Student: A methionine in a loop between helices marks this site on the target, a rhodanese domain-containing protein from Boreoeutheria.

The target sequence is: MLPAPRGRAGAKFLILTFAVRTMAGEPTVSLPELRSLLASGRARLFDVRSREEAAAGTIPGALNIPVSELESALQMEPAAFKALYSAEKPKLDENLIFFCQIGKRGLQATQLAQRLGYKGARNYEGAYREWLQKEG

The starting minibinder is: NERERILRKYARFMQAALERFLFQMRMAAREGASGQRVMRIIMSYRKAMSFLQDREQQQLEEAARRQ

Folding the sequences together gives this model.
């Protein structure tokens, strides 16, 4: 007995499944799109670098929440978040954009936020390095 | 258990609040910040801790009632 079907029907099924997976890439945002979203007020921007890194300079409008404490920040009650970060806690349906210095921590933060229910979470993959080069 | 889970969760929240407070106080000292800025940092920390302590107690009470 053959373990898997071989034929046109089996190949089409596998191809469709593979195509669906490859089309579901990581949620990212480019610099032009980032500029547009920030200008329209349609997204919240988070700098997930260390406090020291953000104090030395950040993207205007970003709220610094180091990736090491991001889970706690997004899990705490809105009143505590507001008192601690001086900003409203994002609602689950908001678009959140995370960035770090070169891209790795931003991806980690995006995946974490998505696991916590923030389905609009995206990573600015160019990160602070690109921002400084092109905007700074 | 549920009680221990709640205690660990709020310990993490309170640690984040403390670390942010300590950093803000260090920066205020380095920058020669006004008394008004220092008071805002302290009051922000006190408010955050008060909310966290109240919510921890509420969750512990709810967990005890569900046993």
């Amino acid at each position: 007995m053959l373990p898997a079907p071989r034929g046109r029907a089996g190949a089409k099924f596998l191809i469709l499944t593979f195509a669906v997976r490859t089309m579901a890439g990581e949620p990212t945002v480019s610099l032009p799109e980032l500029r547009s979203l920030l200008a329209s007020g349609r997204a919240r921007l988070f700098d997930v670098r260390s406090r020291e890194e953000a104090a030395a300079g950040t993207i205007p409008g970003a709220l610094n929440i180091p990736v090491s404490e991001l889970e706690s920040a997004l899990q705490m009650e809105p009143a505590a978040f507001k008192a601690l970060y001086s900003a409203e806690k994002p609602k689950l349906d908001e678009n959140l954009i995370f960035f770090c210095q070169i891209g790795k921590r931003g991806l980690q933060a995006t995946q974490l936020a998505q696991r916590l229910g923030y389905k609009g979470a995206r990573n600015y993959e160019g990160a602070y390095r690109e921002w400084l080069q092109k905007e700074g | 258990n549920e009680r221990e889970r709640i205690l660990r969760k709020y310990a993490r929240f309170m640690q984040a609040a403390l670390e942010r407070f300590l950093f803000q106080m260090r920066m205020a000292a380095r920058e020669g910040a006004s008394g008004q800025r220092v008071m805002r940092i302290i009051m922000s920390y006190r408010k955050a801790m008060s909310f966290l302590q109240d919510r921890e107690q509420q969750q512990l009470e709810e967990a005890a009632r569900r046993q």

How do they meet?

Tutor: Every structure and outcome here is a computational prediction, and none comes from an assay. That methionine is the target's M76. The binder's first helix runs past it and reaches the target's charged R51, E52 and E69, while the second lies along the target's A79, A80, A83 and L84. Each variant is compared with the incumbent, the best design so far.

Student: Should the binder mutation F13W be avoided?

Tutor: Yes, predicted binding drops sharply. F13, on the binder's first helix, rests against the target's S72, Q75 and M76. Tryptophan adds a hydrogen bond to the S72 backbone but loses Q75. Although the binder's F23 gains the target's A55, its A16 leaves the target's E69, and its A17 and R20 stop packing against the target's L84. The larger ring probably shifts the helix out of place.

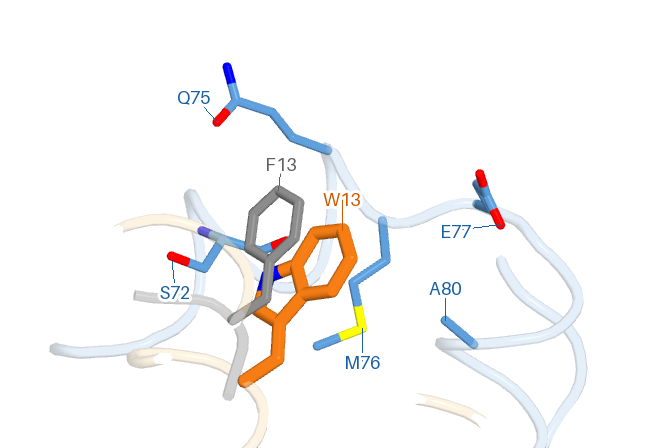
F13W is shown near the target's S72, Q75 and M76, with the old side chain gray, the new one orange and target residues blue. Only one of the repeated predictions is pictured each time, with dashes for its possible hydrogen bonds; the discussion ignores those that don't recur across predictions.

Student: Does the A16I variant enhance binding to the target?

Tutor: Yes, it is predicted to, and it becomes the incumbent. Alanine at this first-helix position touches only the target's E69, whereas isoleucine also reaches M76. The binder's R12 gains a hydrogen bond to the backbone of the target's S68, while its R20 loses packing against the target's L84. The larger nonpolar side chain seems to fill space that alanine leaves empty.

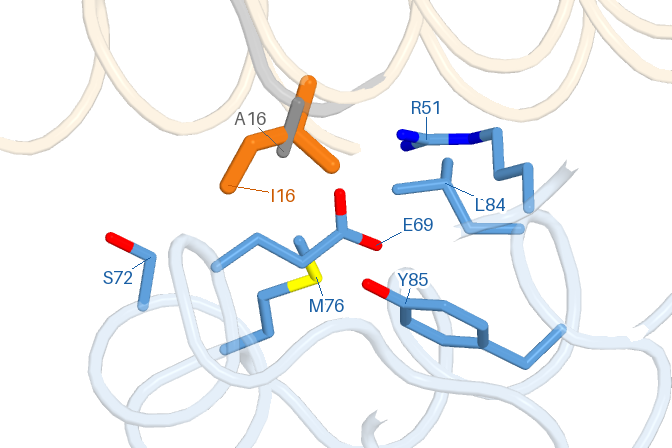
A16I is shown with the target's E69, S72, M76 and L84.

Student: Does R30M help or hurt?

Tutor: Neither, in the predictions. In this comparison, neither arginine nor methionine holds a lasting contact with the target from this spot late in the first helix. The incumbent stays.

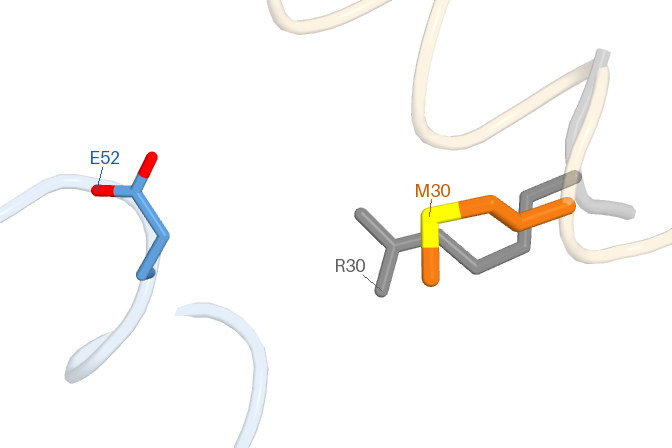
R30M is shown with the target's E52.

Student: Tell me whether F23R hurts or helps binding.

Tutor: It hurts predicted binding badly. The binder's F23, on the first helix, lies against the target's R51 and E52. With arginine there, the binder cannot be placed reliably, so its new contacts are unknown. Losing the ring and putting a positive charge beside R51 are both plausible causes.

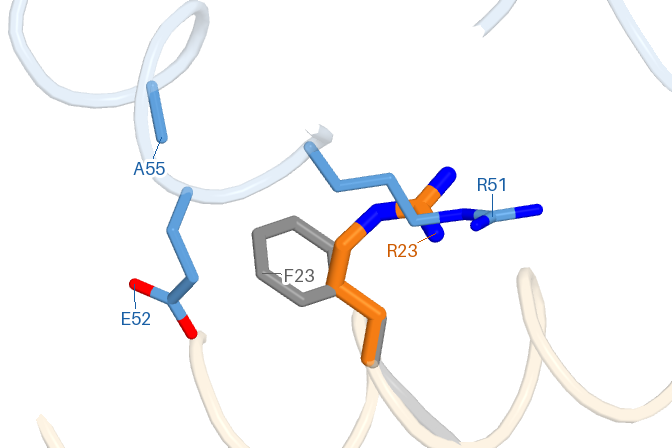
F23R is laid onto the earlier design's pose, beside the target's R51, E52 and A55.

Student: Should R30N be avoided?

Tutor: Not necessarily; it is predicted to be neutral, and is not carried forward. Asparagine, like the arginine it replaces, finds no stable partner on the target. Charged, nonpolar and small polar side chains all fare alike here, suggesting that the position contributes little.

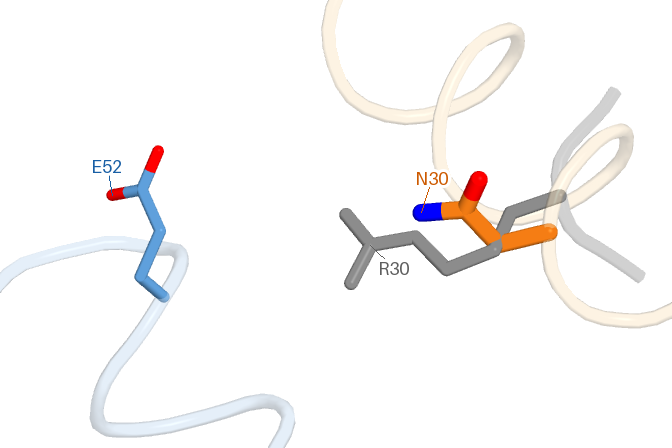
R30N is shown with the target's E52.

Student: Does the R12H variant enhance binding?

Tutor: No, computed binding is essentially unaltered, so R12 stays. This first-helix arginine donates a hydrogen bond to the backbone of the target's S68, and histidine bonds to the target's S72 instead. The binder's R55 also loses touch with the target's E77. One polar contact apparently substitutes for another.

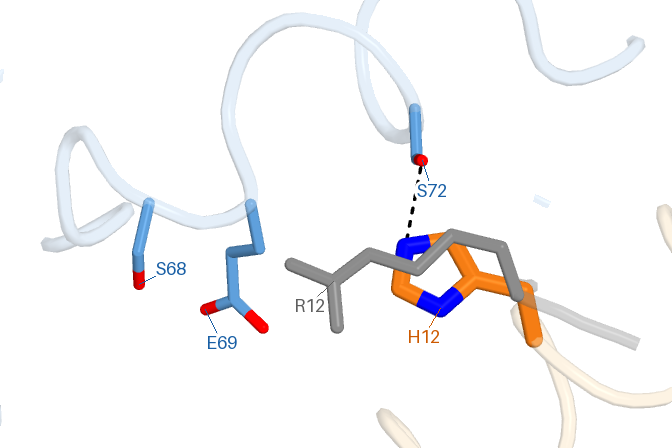
R12H is shown with the target's S68, E69 and S72.

Student: Does F23N help or hurt?

Tutor: It hurts predicted binding. Asparagine still touches the target's R51 but gives up E52. Taken with the arginine variant, this suggests that a broad ring suits the spot, perhaps because it can lie on the carbon stems of those charged side chains.

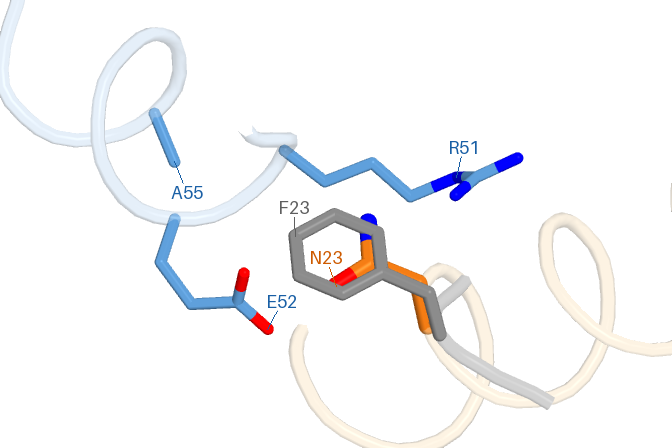
F23N is shown with the target's R51, E52 and A55.

Student: Say whether R20D hurts or helps.

Tutor: Neither, as modelled. The binder's R20, midway along the first helix, forms a salt bridge with the target's E69 and leans on Y85, but sits near the target's positive R51. Aspartate gives up those contacts and pairs with R51. Elsewhere, the binder's Y10 gains a hydrogen bond to the target's E77, and the target's L84 trades the binder's A17 for its L52. Gains and losses appear to cancel, and R20 remains.

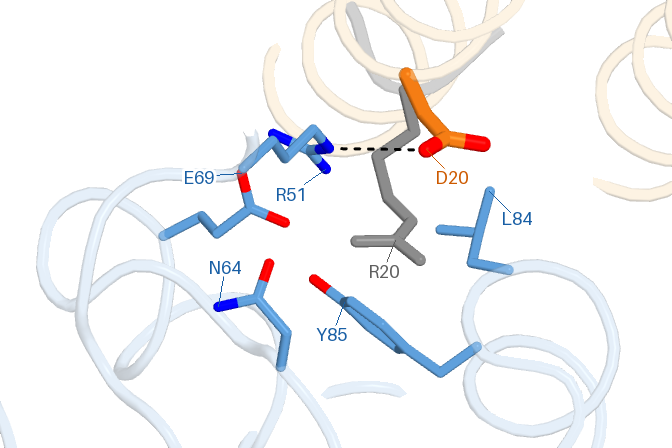
R20D is shown with the target's R51, E69, L84 and Y85.

Student: Should F13K be avoided?

Tutor: Yes, binding is expected to fall steeply. Phenylalanine nestles among the target's S72, Q75 and M76, while the lysine variant yields no trustworthy arrangement of the complex. A flexible, charged chain is probably a poor substitute beside methionine. Since tryptophan also fares badly, both size and chemistry seem to matter.

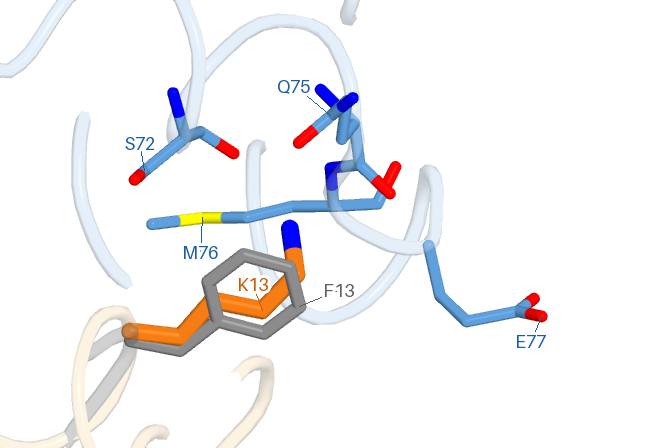
F13K is laid onto the earlier design's pose, beside the target's S72, Q75 and M76.

Student: Does the I16Q variant strengthen binding?

Tutor: No, it reduces predicted binding. Glutamine keeps the packing against the target's E69 and hydrogen bonds to E69 and S72, but loses M76. The binder's Y10 gains a bond to the target's E77, while its R12 loses the one to the target's S68. The added hydrogen bonds may not repay the cost of taking a polar group out of water.

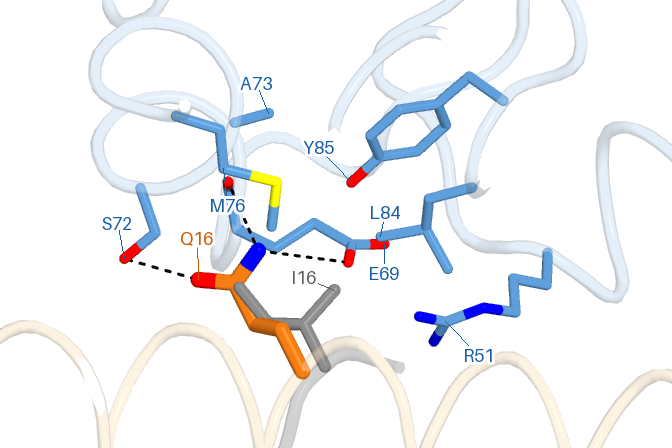
I16Q is shown with the target's E69, S72 and M76.

Student: Does A17W help or hurt?

Tutor: It hurts, by the prediction. The binder's A17, on the first helix, sits against the target's L84, and tryptophan reaches A83 as well. The binder's R20 shifts from the target's R51 and Y85 onto L84, and its F51 loses the target's A79. The extra bulk probably disturbs its neighbours' fit.

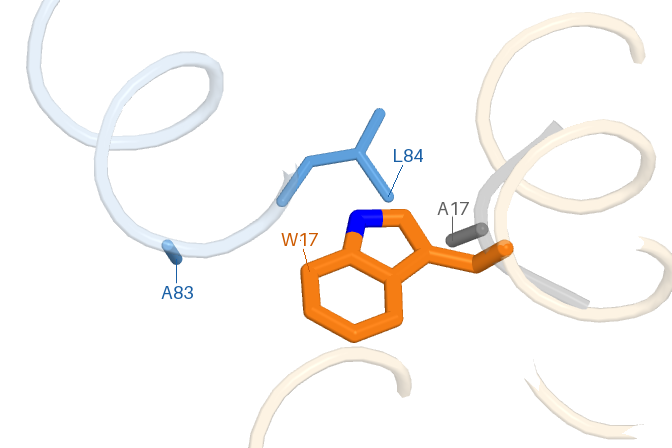
A17W is shown with the target's A83 and L84.

Student: Tell me whether R55E hurts or helps binding.

Tutor: It helps predicted binding, making A16I+R55E the incumbent. On the second helix, both arginine and glutamate lie against the target's E77. The contacts don't explain the gain, and charge alone would suggest the opposite.

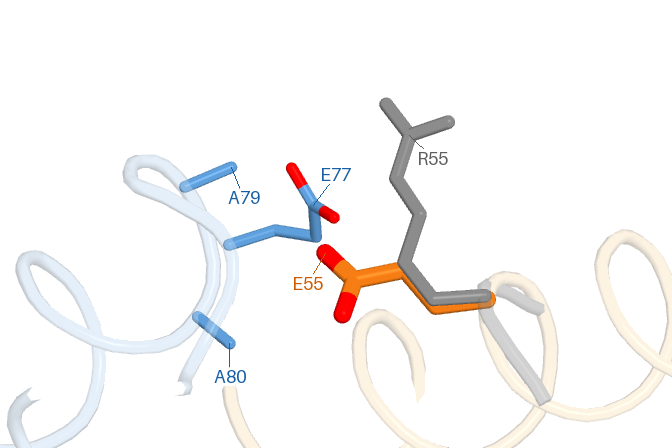
R55E is shown with the target's E77, A79 and A80.

Student: Should N1S be avoided?

Tutor: Not necessarily; the computed effect is neutral. This is the tip of the binder's chain, where neither asparagine nor serine stays in contact with the target. The incumbent is unchanged.

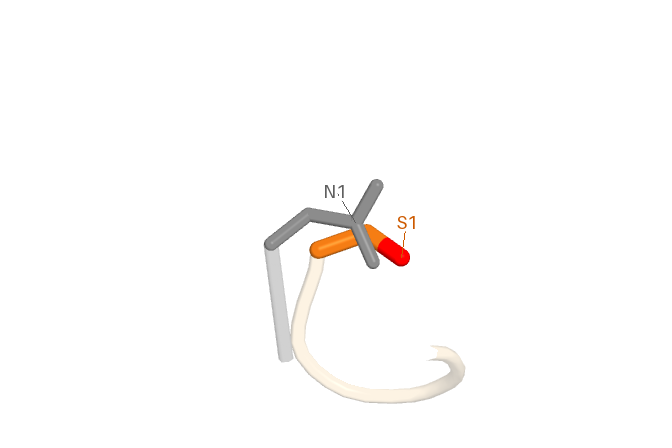
N1S is shown with no target residue close enough to draw.

Student: Does the F51V variant enhance binding?

Tutor: Yes, modelled binding improves, and A16I+R55E+F51V becomes the incumbent. Phenylalanine on the second helix covers the target's A79 and A83, whereas valine sits on A79 and A80. The binder's L52 moves from the target's A80 to L84, and its I16 lets go of the target's M76. A compact side chain may let the helix settle better on this alanine-rich surface.

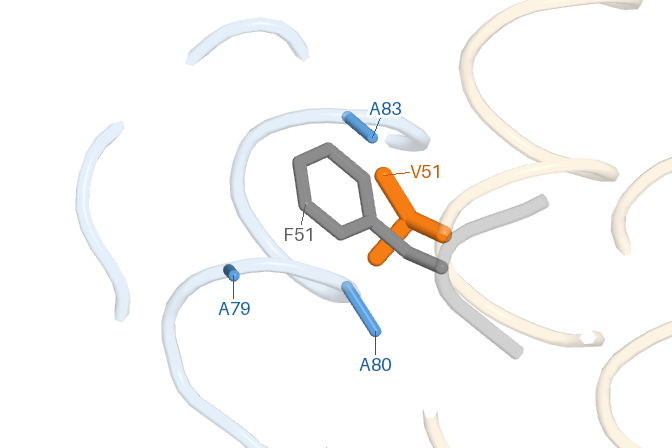
F51V is shown with the target's A79, A80 and A83.

Student: Does E19D help or hurt?

Tutor: Neither, according to the prediction, so E19 stays. This first-helix glutamate lies near the target's similarly charged E69. The shorter aspartate avoids that and only grazes the target's R51. The binder's R20 and V51 gain contact with the target's R51 and A83, respectively. The repulsion may simply cost little.

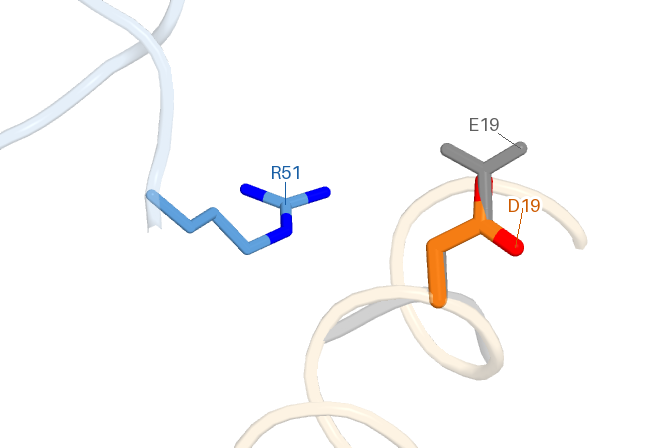
E19D is shown with the target's R51.

Student: Say whether S44A hurts or helps.

Tutor: Neither; expected binding is about the same, and the mutation is not kept. Serine on the second helix only brushes the target's A83, and alanine makes no lasting contact. The binder's E55 gains a hydrogen bond to the backbone of the target's A80, with no evident benefit.

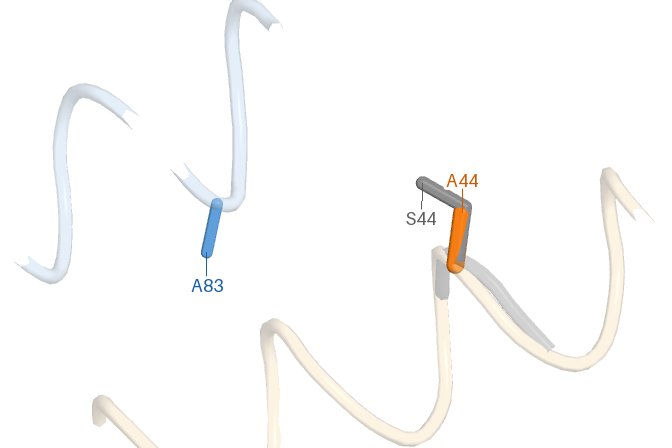
S44A is shown with the target's A83.

Student: Which design is best overall?

Tutor: A16I+R55E+F51V, which is predicted to bind far better than the start and has a confidently modelled interface.

Its sequence is: NERERILRKYARFMQIALERFLFQMRMAAREGASGQRVMRIIMSYRKAMSVLQDEEQQQLEEAARRQ

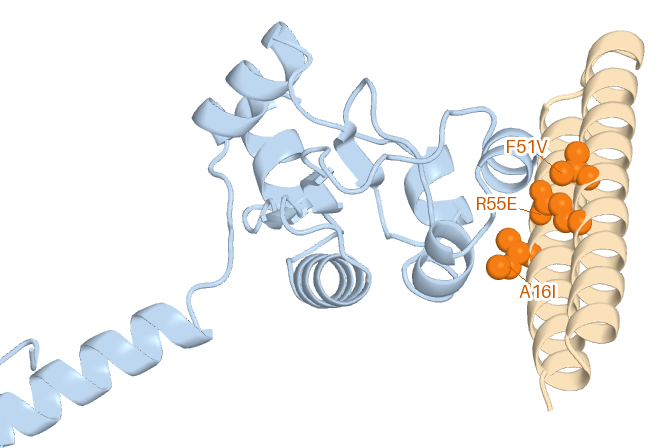
The whole final complex is shown with the target pale blue, the binder pale orange and the side chains of A16I+R55E+F51V as orange spheres.

Student: What does this target want from a binder?

Tutor: The predictions favor nonpolar side chains sized to each spot. On the binder's first helix, that means phenylalanine at 13 against the target's S72, Q75 and M76, and phenylalanine at 23 across the target's R51, E52 and A55. Between them, they favor isoleucine at 16, which ends up against the target's E69 and L84, and a small alanine at 17.

On the second helix, they favor compact valine at 51 over the target's A79 and A80, with the binder's A48 and L52 resting on the target's L84. Glutamate is preferred to arginine at 55, for unclear reasons. Binder positions 1, 12, 19, 20, 30 and 44 tolerate the mutations tried, although R30 joins R26 in pairing with the target's E52 in the final model.

The predictions argue against tryptophan at binder positions 13 and 17, and against charged or polar replacements at 13, 16 and 23, even where a mutation adds hydrogen bonds.